Client: The target is a TfoX N-terminal domain-containing protein from unclassified Desulfobacterales.

Target sequence: MKSEAVFEGLKDLAQKLGITVSEQNFRRLGVRAKSGFCIVKGKSMFLVDKQSAISEKIEILSSYLATLPTDHIYIIPAIRQRLQLAQKGGKGPESILQLEDSK

Starting nanobody, numbered sequentially: EVQLVESGGGLVQPGGSLRLSCTTSTSSITFNVMGWYRQAPGKQRELVASISVGGVTGYADSMKGRFTISRDNARNTVFLEMNNLTTEDTAVYYCNAFVIISATRSVIYWGQGTQVTVSS

Consultant: All structures and outcomes here come from prediction, and no binding has been measured.

Client: The first candidate is Val53Tyr + Phe98Tyr. Val53 in CDR2 grazes target Gly18, and Phe98 in CDR3 rests on target Pro69 and His72. Is it likely to be stickier?

Consultant: No, likely less sticky, so the starting design stays. Tyr53 reaches target Lys43, but Tyr98 keeps only Pro69. Its added hydroxyl may fit poorly beside His72.

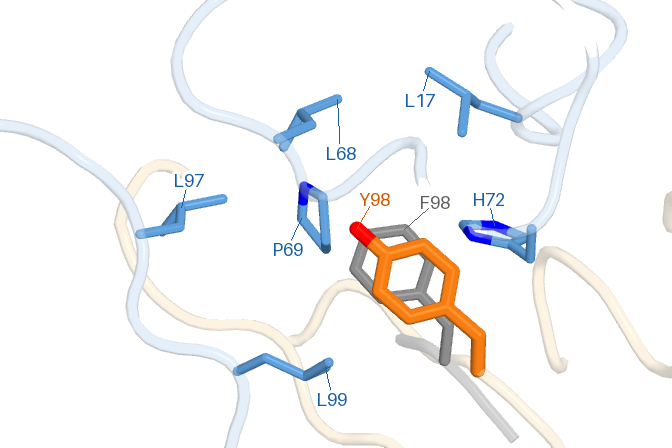
Phe98Tyr near target Pro69 and His72, with the old side chain gray, the new one orange and target residues blue. Dashes in these pictures mark polar contacts in a single prediction; the text goes by what most predictions agree on, which may be fewer bonds.

Client: What's the verdict on Ser50Tyr + Val107Met? Ser50 in CDR2 brushes target His72 and Ile73, while Val107 in CDR3 has no steady contact.

Consultant: Favorable: stronger predicted binding, making this the incumbent. Tyr50 packs against target Lys16, Ile73 and Tyr74, and Met107 against Glu100. The backbones of binder Leu47 and Ala60 also gain hydrogen bonds to Tyr74. The ring probably fills space that serine leaves empty.

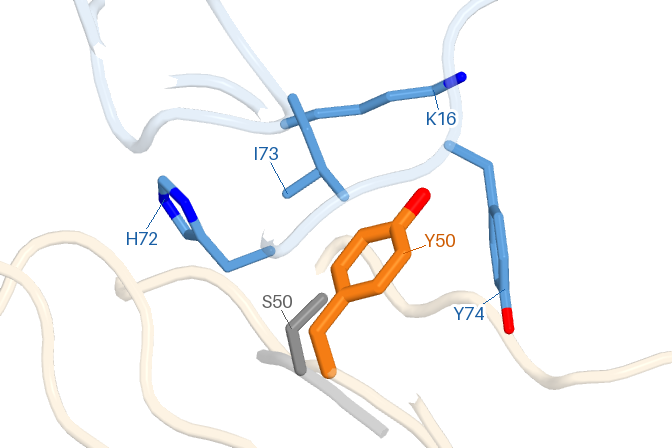
Ser50Tyr beside target Lys16, Ile73 and Tyr74.

Client: In CDR3, Ile101 skims target Ile39 and Ala103 sits on target Phe37. Does Ile101Ala + Ala103Leu compromise recognition?

Consultant: Yes, predicted recognition suffers. Both positions keep those contacts, but binder Asn32 loses its hydrogen bond to target Leu17, and binder Val33 and Leu47 lose packing. Reshaping the loop may unsettle the rest of the interface.

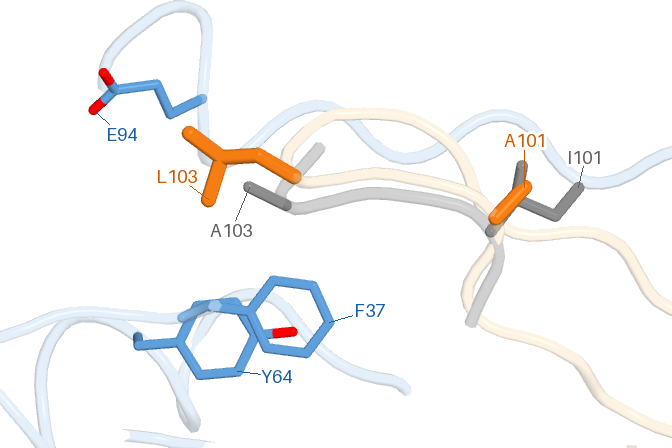
Ile101Ala + Ala103Leu with target Phe37, Tyr64 and Glu94.

Client: Thr30 in CDR1 grazes target Gly42. Ile108 in CDR3 packs on target Leu99 and shares a backbone hydrogen bond with Glu100. Is Thr30Arg + Ile108Leu likely to be stickier?

Consultant: No, likely unchanged, and the incumbent stays. Arg30 lies against target Lys43, where like charges may offset the added contact. Leu108 keeps Leu99 but lacks the backbone bond.

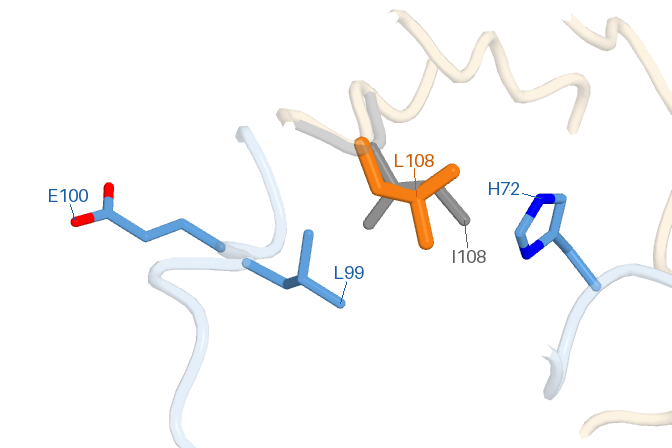
Ile108Leu near target Leu99 and Glu100.

Client: What's the verdict on Val99Thr + Ala103Val in CDR3? Val99 has no steady partner, and Ala103 meets target Phe37.

Consultant: Indifferent: no real predicted change, so neither is kept. Thr99 finds no steady partner either, and Val103 still meets Phe37, which seems to accept a slightly larger nonpolar neighbor.

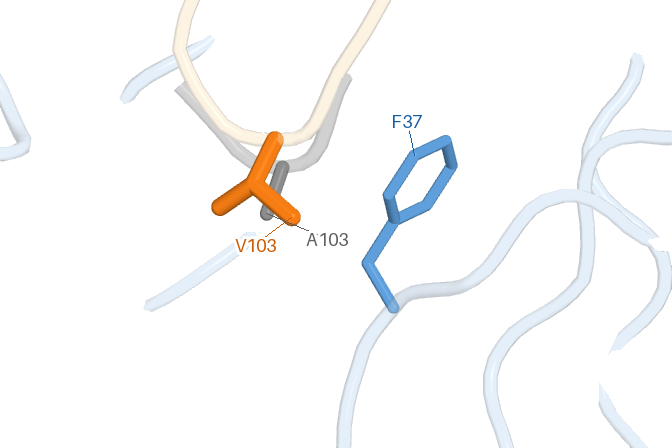
Ala103Val beside target Phe37.

Client: Does Val33Asp + Tyr109Asn compromise recognition? Val33 in CDR1 packs on target Leu17 and His72, and Tyr109 in CDR3 on target Ser102.

Consultant: Yes, severely in the prediction, which finds no reliable binding arrangement. Burying a charge against leucine would be costly, though losing the tyrosine may also matter.

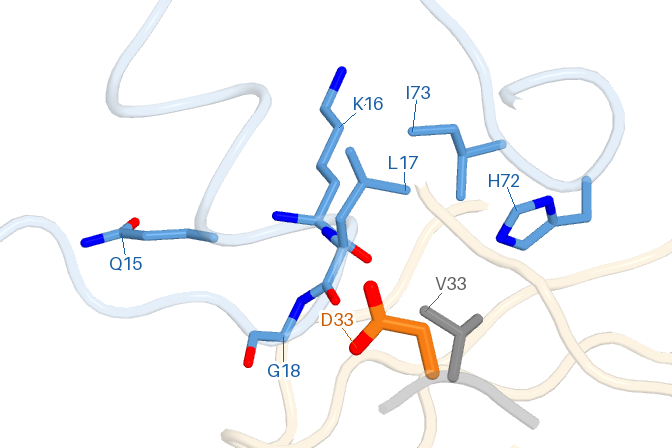
Val33Asp overlaid on the incumbent's pose, near target Leu17 and His72.

Client: Asn32 in CDR1 hydrogen-bonds to target Ser44 and the backbone of Leu17 and Gly18. Binder Ile108 contacts target Leu99 and Glu100. Is Asn32His + Ile108Met likely to be stickier?

Consultant: No, likely far less sticky, with no convincing placement on the target. Asparagine's compact amide both donates and accepts hydrogen bonds, and a histidine ring may not match that geometry.

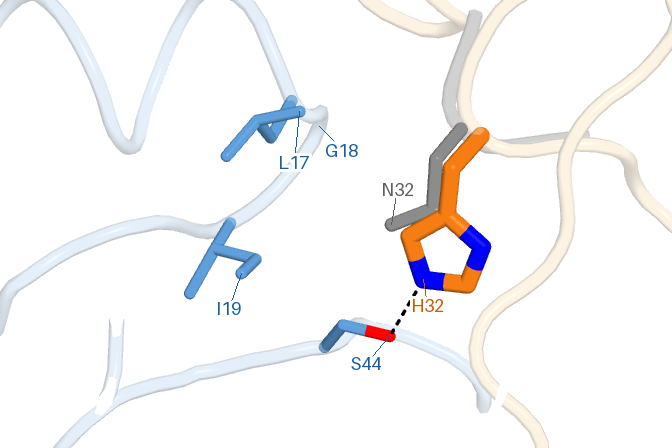
Asn32His near target Leu17, Gly18 and Ser44.

Client: What's the verdict on Asn32Met + Ile100Phe? Asn32 makes those hydrogen bonds, and Ile100 in CDR3 nestles against target Ile19 and Phe37.

Consultant: Unfavorable: much weaker predicted binding, and no dependable pose. Methionine cannot reproduce the amide's bonds, and phenylalanine may crowd the hydrophobic patch.

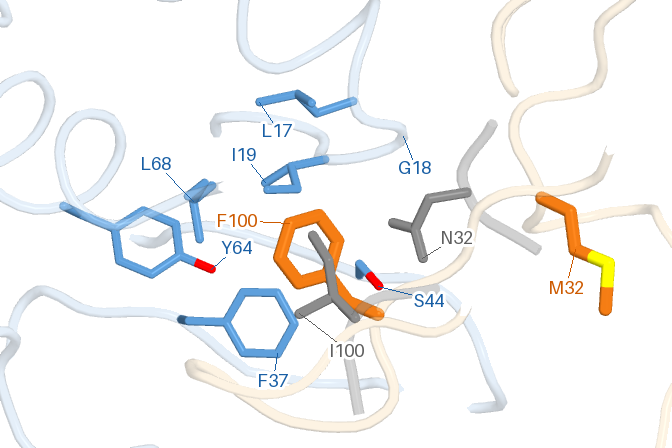
Asn32Met + Ile100Phe with target Leu17, Gly18, Ile19, Phe37 and Ser44.

Client: Does Asn32Leu + Phe98Leu compromise recognition? Asn32 bonds to target Leu17, Gly18 and Ser44, while Phe98 covers Pro69 and His72.

Consultant: Yes, predicted recognition collapses, leaving no trustworthy complex. Leucine is close to asparagine in size but lacks its polar group, which suggests that shape alone is insufficient. Losing the ring at 98 could add to the damage.

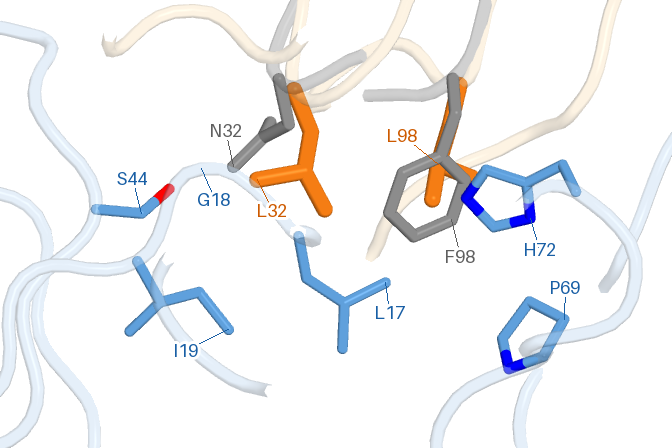
Asn32Leu + Phe98Leu overlaid on the incumbent's pose, near target Leu17, Ser44, Pro69 and His72.

Client: Is Val33Ala + Tyr50Ser likely to be stickier? Val33 touches target Leu17 and His72, and Tyr50 touches Lys16, Ile73 and Tyr74.

Consultant: No, likely less sticky. Both smaller side chains only skim the target, and the hydrogen bonds to Tyr74 disappear. Framework Tyr37 picks up target Asp71, apparently too little to replace the lost packing.

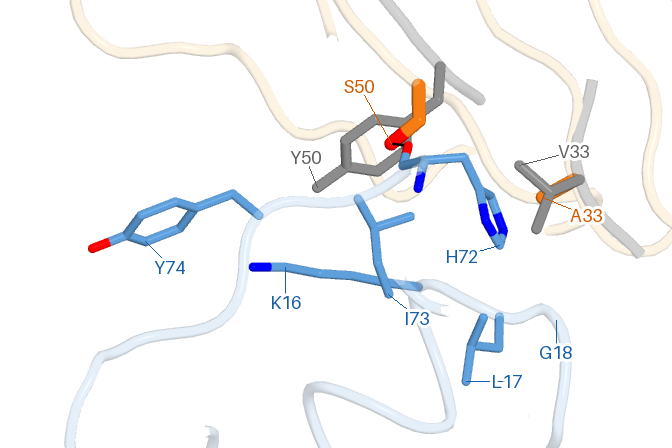
Val33Ala + Tyr50Ser with target Leu17, His72, Ile73 and Tyr74.

Client: What's the verdict on Tyr50Trp + Ser106Val? Tyr50 lies on target Lys16, Ile73 and Tyr74, while Ser106 in CDR3 brushes Pro69 and Leu97 through Leu99.

Consultant: Favorable: stronger predicted binding, and this becomes the incumbent. Trp50 packs on target Lys16, His72 and Ile73 and hydrogen-bonds to the His72 backbone, while Val106 packs on Pro69. The pose shifts, bringing binder Phe98 onto target Leu17 and binder Ile100 onto target Leu68, though binder Val33 and Leu47 give up some contacts. Tryptophan's broad ring and NH donor plausibly suit this site, but valine may share the credit.

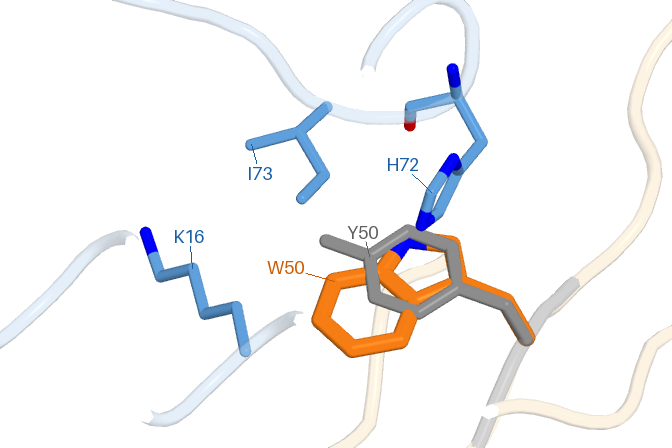
Tyr50Trp near target Lys16, His72 and Ile73, with the earlier binder overlaid on the candidate's pose.

Client: Does Trp50Ser + Ile108Leu compromise recognition? Trp50 has the contacts you describe, and Ile108 now rests on target Pro69.

Consultant: Yes, predicted recognition is compromised. Ser50 only grazes target His72 and Ile73, and binder Phe98 leaves His72. Leu108 and framework Tyr37 take up His72, and Leu108 forms a backbone bond with target Glu100. Since Ile108Leu appeared tolerable earlier, the missing ring is the likelier cause.

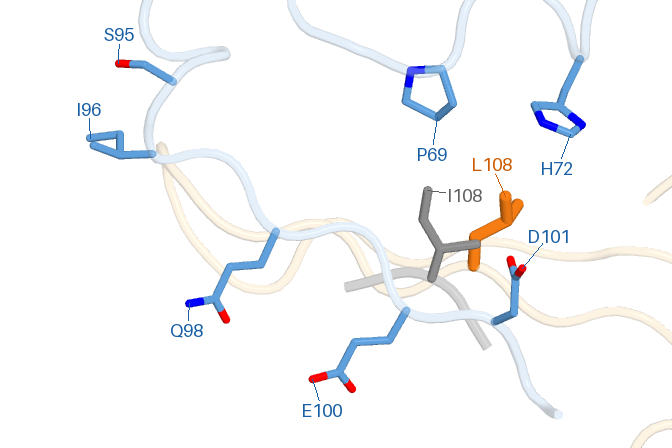
Ile108Leu near target Pro69, His72 and Glu100.

Client: Asn32 still bonds to target Leu17, Gly18 and Ser44, and Arg105 in CDR3 just reaches target Ile96. Is Asn32Ile + Arg105Met likely to be stickier?

Consultant: No, likely far less sticky, without a credible pose. Arg105 has little contact to lose, so suspicion falls on removing the amide at 32.

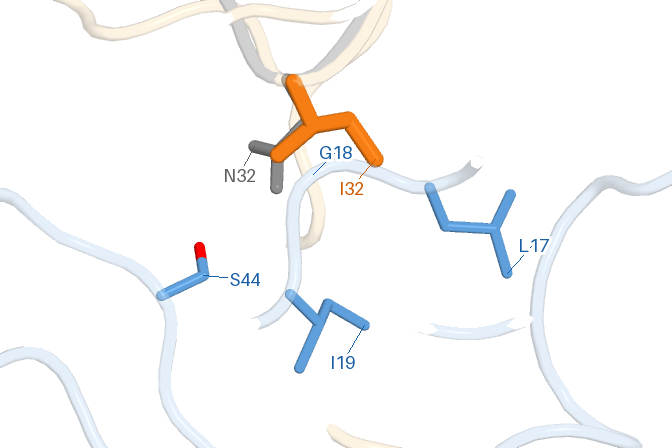
Asn32Ile overlaid on the incumbent's pose, near target Leu17, Gly18 and Ser44.

Client: What's the verdict on Ser52Tyr + Thr104Gln? Ser52 in CDR2 lightly touches target Gln15, Lys16 and Gly18, and Thr104 in CDR3 grazes Pro93 and Glu94.

Consultant: Unfavorable: much weaker predicted binding. Tyr52 packs on target Lys16, Leu17 and Ile73, and Gln104 makes a backbone bond with Gln98. However, the pose shifts, and binder Asn32 loses its bonds to target Gly18 and Ser44. The bulky ring may lever CDR1 out of position.

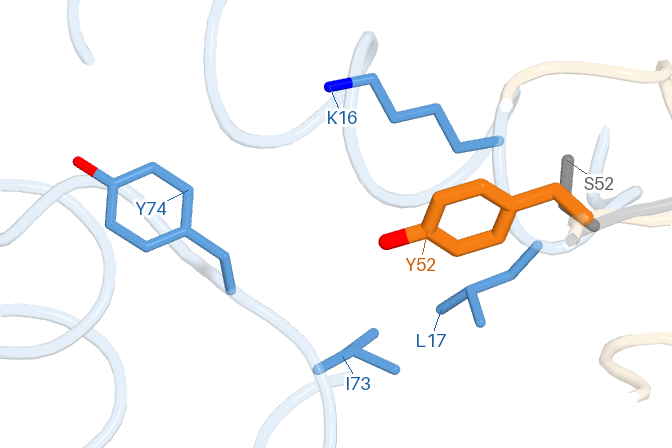
Ser52Tyr near target Lys16, Leu17 and Ile73, with the earlier binder overlaid on the candidate's pose.

Client: Does Val53Glu + Tyr109His compromise recognition? Val53 now packs on target Gly18, and Tyr109 on target Gln98.

Consultant: Yes, heavily in the prediction, with no reliable docking. Both substitutions make a packing side chain more polar, but the contacts don't reveal which is responsible.

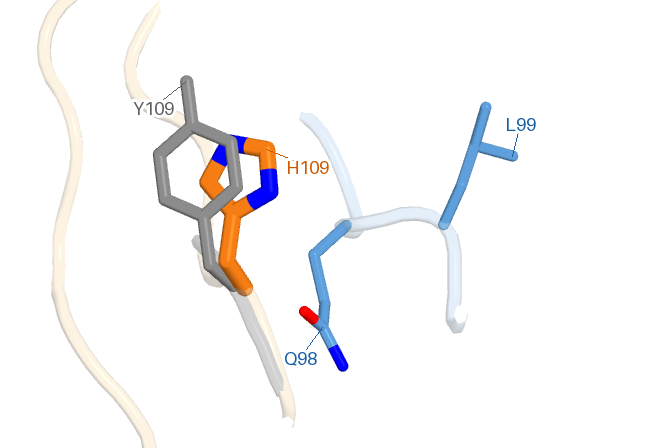
Tyr109His overlaid on the incumbent's pose, near target Gln98 and Leu99.

Client: Is Ser52His + Phe98Leu likely to be stickier? Ser52 skims target Gln15, Lys16 and Gly18, while Phe98 spans Leu17, Pro69 and His72.

Consultant: No, likely far less sticky, and no convincing complex emerges. Histidine may be too large for position 52, and leucine may not span what phenylalanine does.

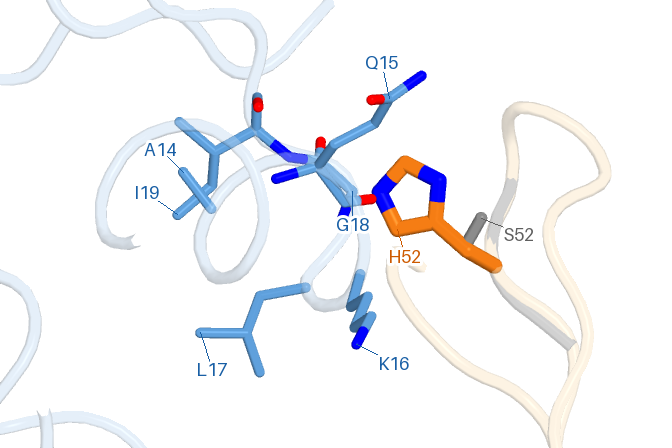
Ser52His overlaid on the incumbent's pose, near target Gln15, Lys16 and Gly18.

Client: What's the verdict on Ser52Val + Tyr109Met? Ser52 has those same light contacts, and Tyr109 leans on target Gln98.

Consultant: Unfavorable: weaker predicted binding. Val52 packs on target Lys16 and binder Val33 regains target His72, but Met109 has no steady contact and binder Trp50 loses target Ile73. Even modest bulk at 52 may disturb the neighboring tryptophan.

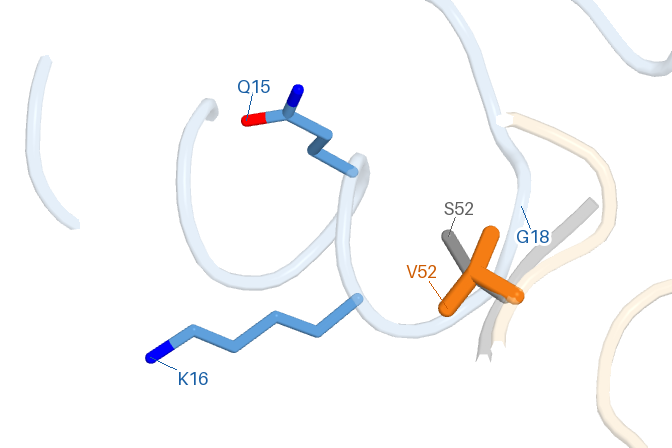
Ser52Val beside target Gln15, Lys16 and Gly18.

Client: Does Ile100Met + Val106Ile compromise recognition? Ile100 packs on target Ile19, Phe37 and Leu68, and Val106 on Pro69.

Consultant: Yes, predicted recognition drops sharply. Met100 adds target Tyr64, and Ile106 adds Leu97, Leu99 and a backbone bond with Gln98. Yet binder Trp50 loses its His72 hydrogen bond and Ile73 packing, and binder Phe98 leaves Pro69. The longer side chains seem to gain local contacts at the expense of more valuable ones.

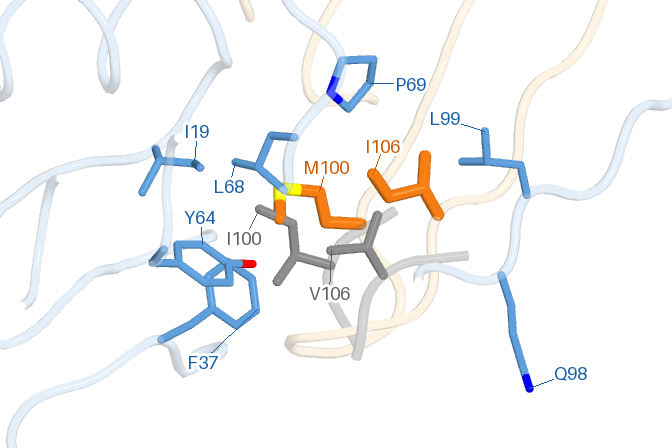
Ile100Met + Val106Ile with target Ile19, Phe37, Tyr64, Pro69 and Leu99.

Client: Is Phe98Arg + Tyr109Leu likely to be stickier? Phe98 lies on target Leu17, Pro69 and His72, and Tyr109 on Gln98.

Consultant: No, likely far less sticky. The pose moves, with Arg98 bonding to the backbone of target Ala66 and packing on Thr67, while Leu109 finds no steady partner. Binder Asn32 loses its bond to target Leu17, and binder Ile100 leaves target Leu68. A charge probably suits the largely nonpolar site of Phe98 poorly.

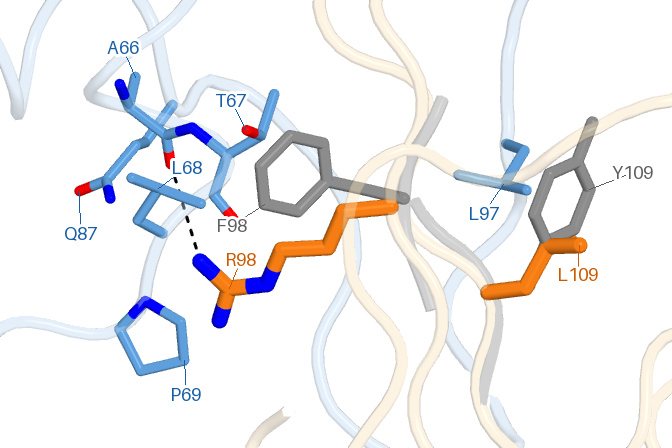
Phe98Arg + Tyr109Leu near target Ala66, Thr67 and Pro69, with the earlier binder overlaid on the candidate's pose.

Client: Which design comes out best?

Consultant: The incumbent carrying Ser50Trp + Ser106Val + Val107Met. It is predicted to bind far better than the start, with moderate confidence in its interface.

Final sequence: EVQLVESGGGLVQPGGSLRLSCTTSTSSITFNVMGWYRQAPGKQRELVAWISVGGVTGYADSMKGRFTISRDNARNTVFLEMNNLTTEDTAVYYCNAFVIISATRVMIYWGQGTQVTVSS

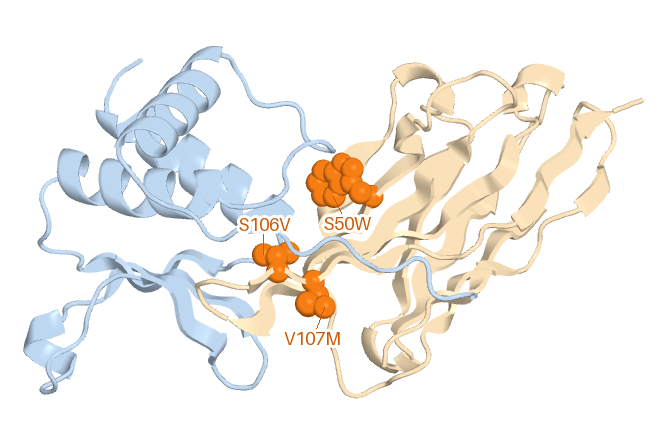
The final complex, with the target pale blue, the binder pale orange and side chains that differ from the start as orange spheres.

Client: What does this target want from a binder?

Consultant: The predictions favor Asn32 for its hydrogen bonds to target Leu17, Gly18 and Ser44, and a large aromatic at 50, best of all tryptophan, against target Lys16, His72 and Ile73. Around these, they favor nonpolar packing from the binder: Val33 on target Leu17, Phe98 across Leu17, Pro69 and His72, Ile100 against Ile19, Phe37 and Leu68, and Val106 on Pro69. A small serine at 52 and tyrosine at 109 appear worth keeping.

Substitutions come in pairs, so each position's role is inferred. Still, the predictions argue against replacing Asn32, shrinking position 50, placing charges at 33 or 98, or adding bulk at 52 or 100 that displaces the contacts of Asn32 and Trp50.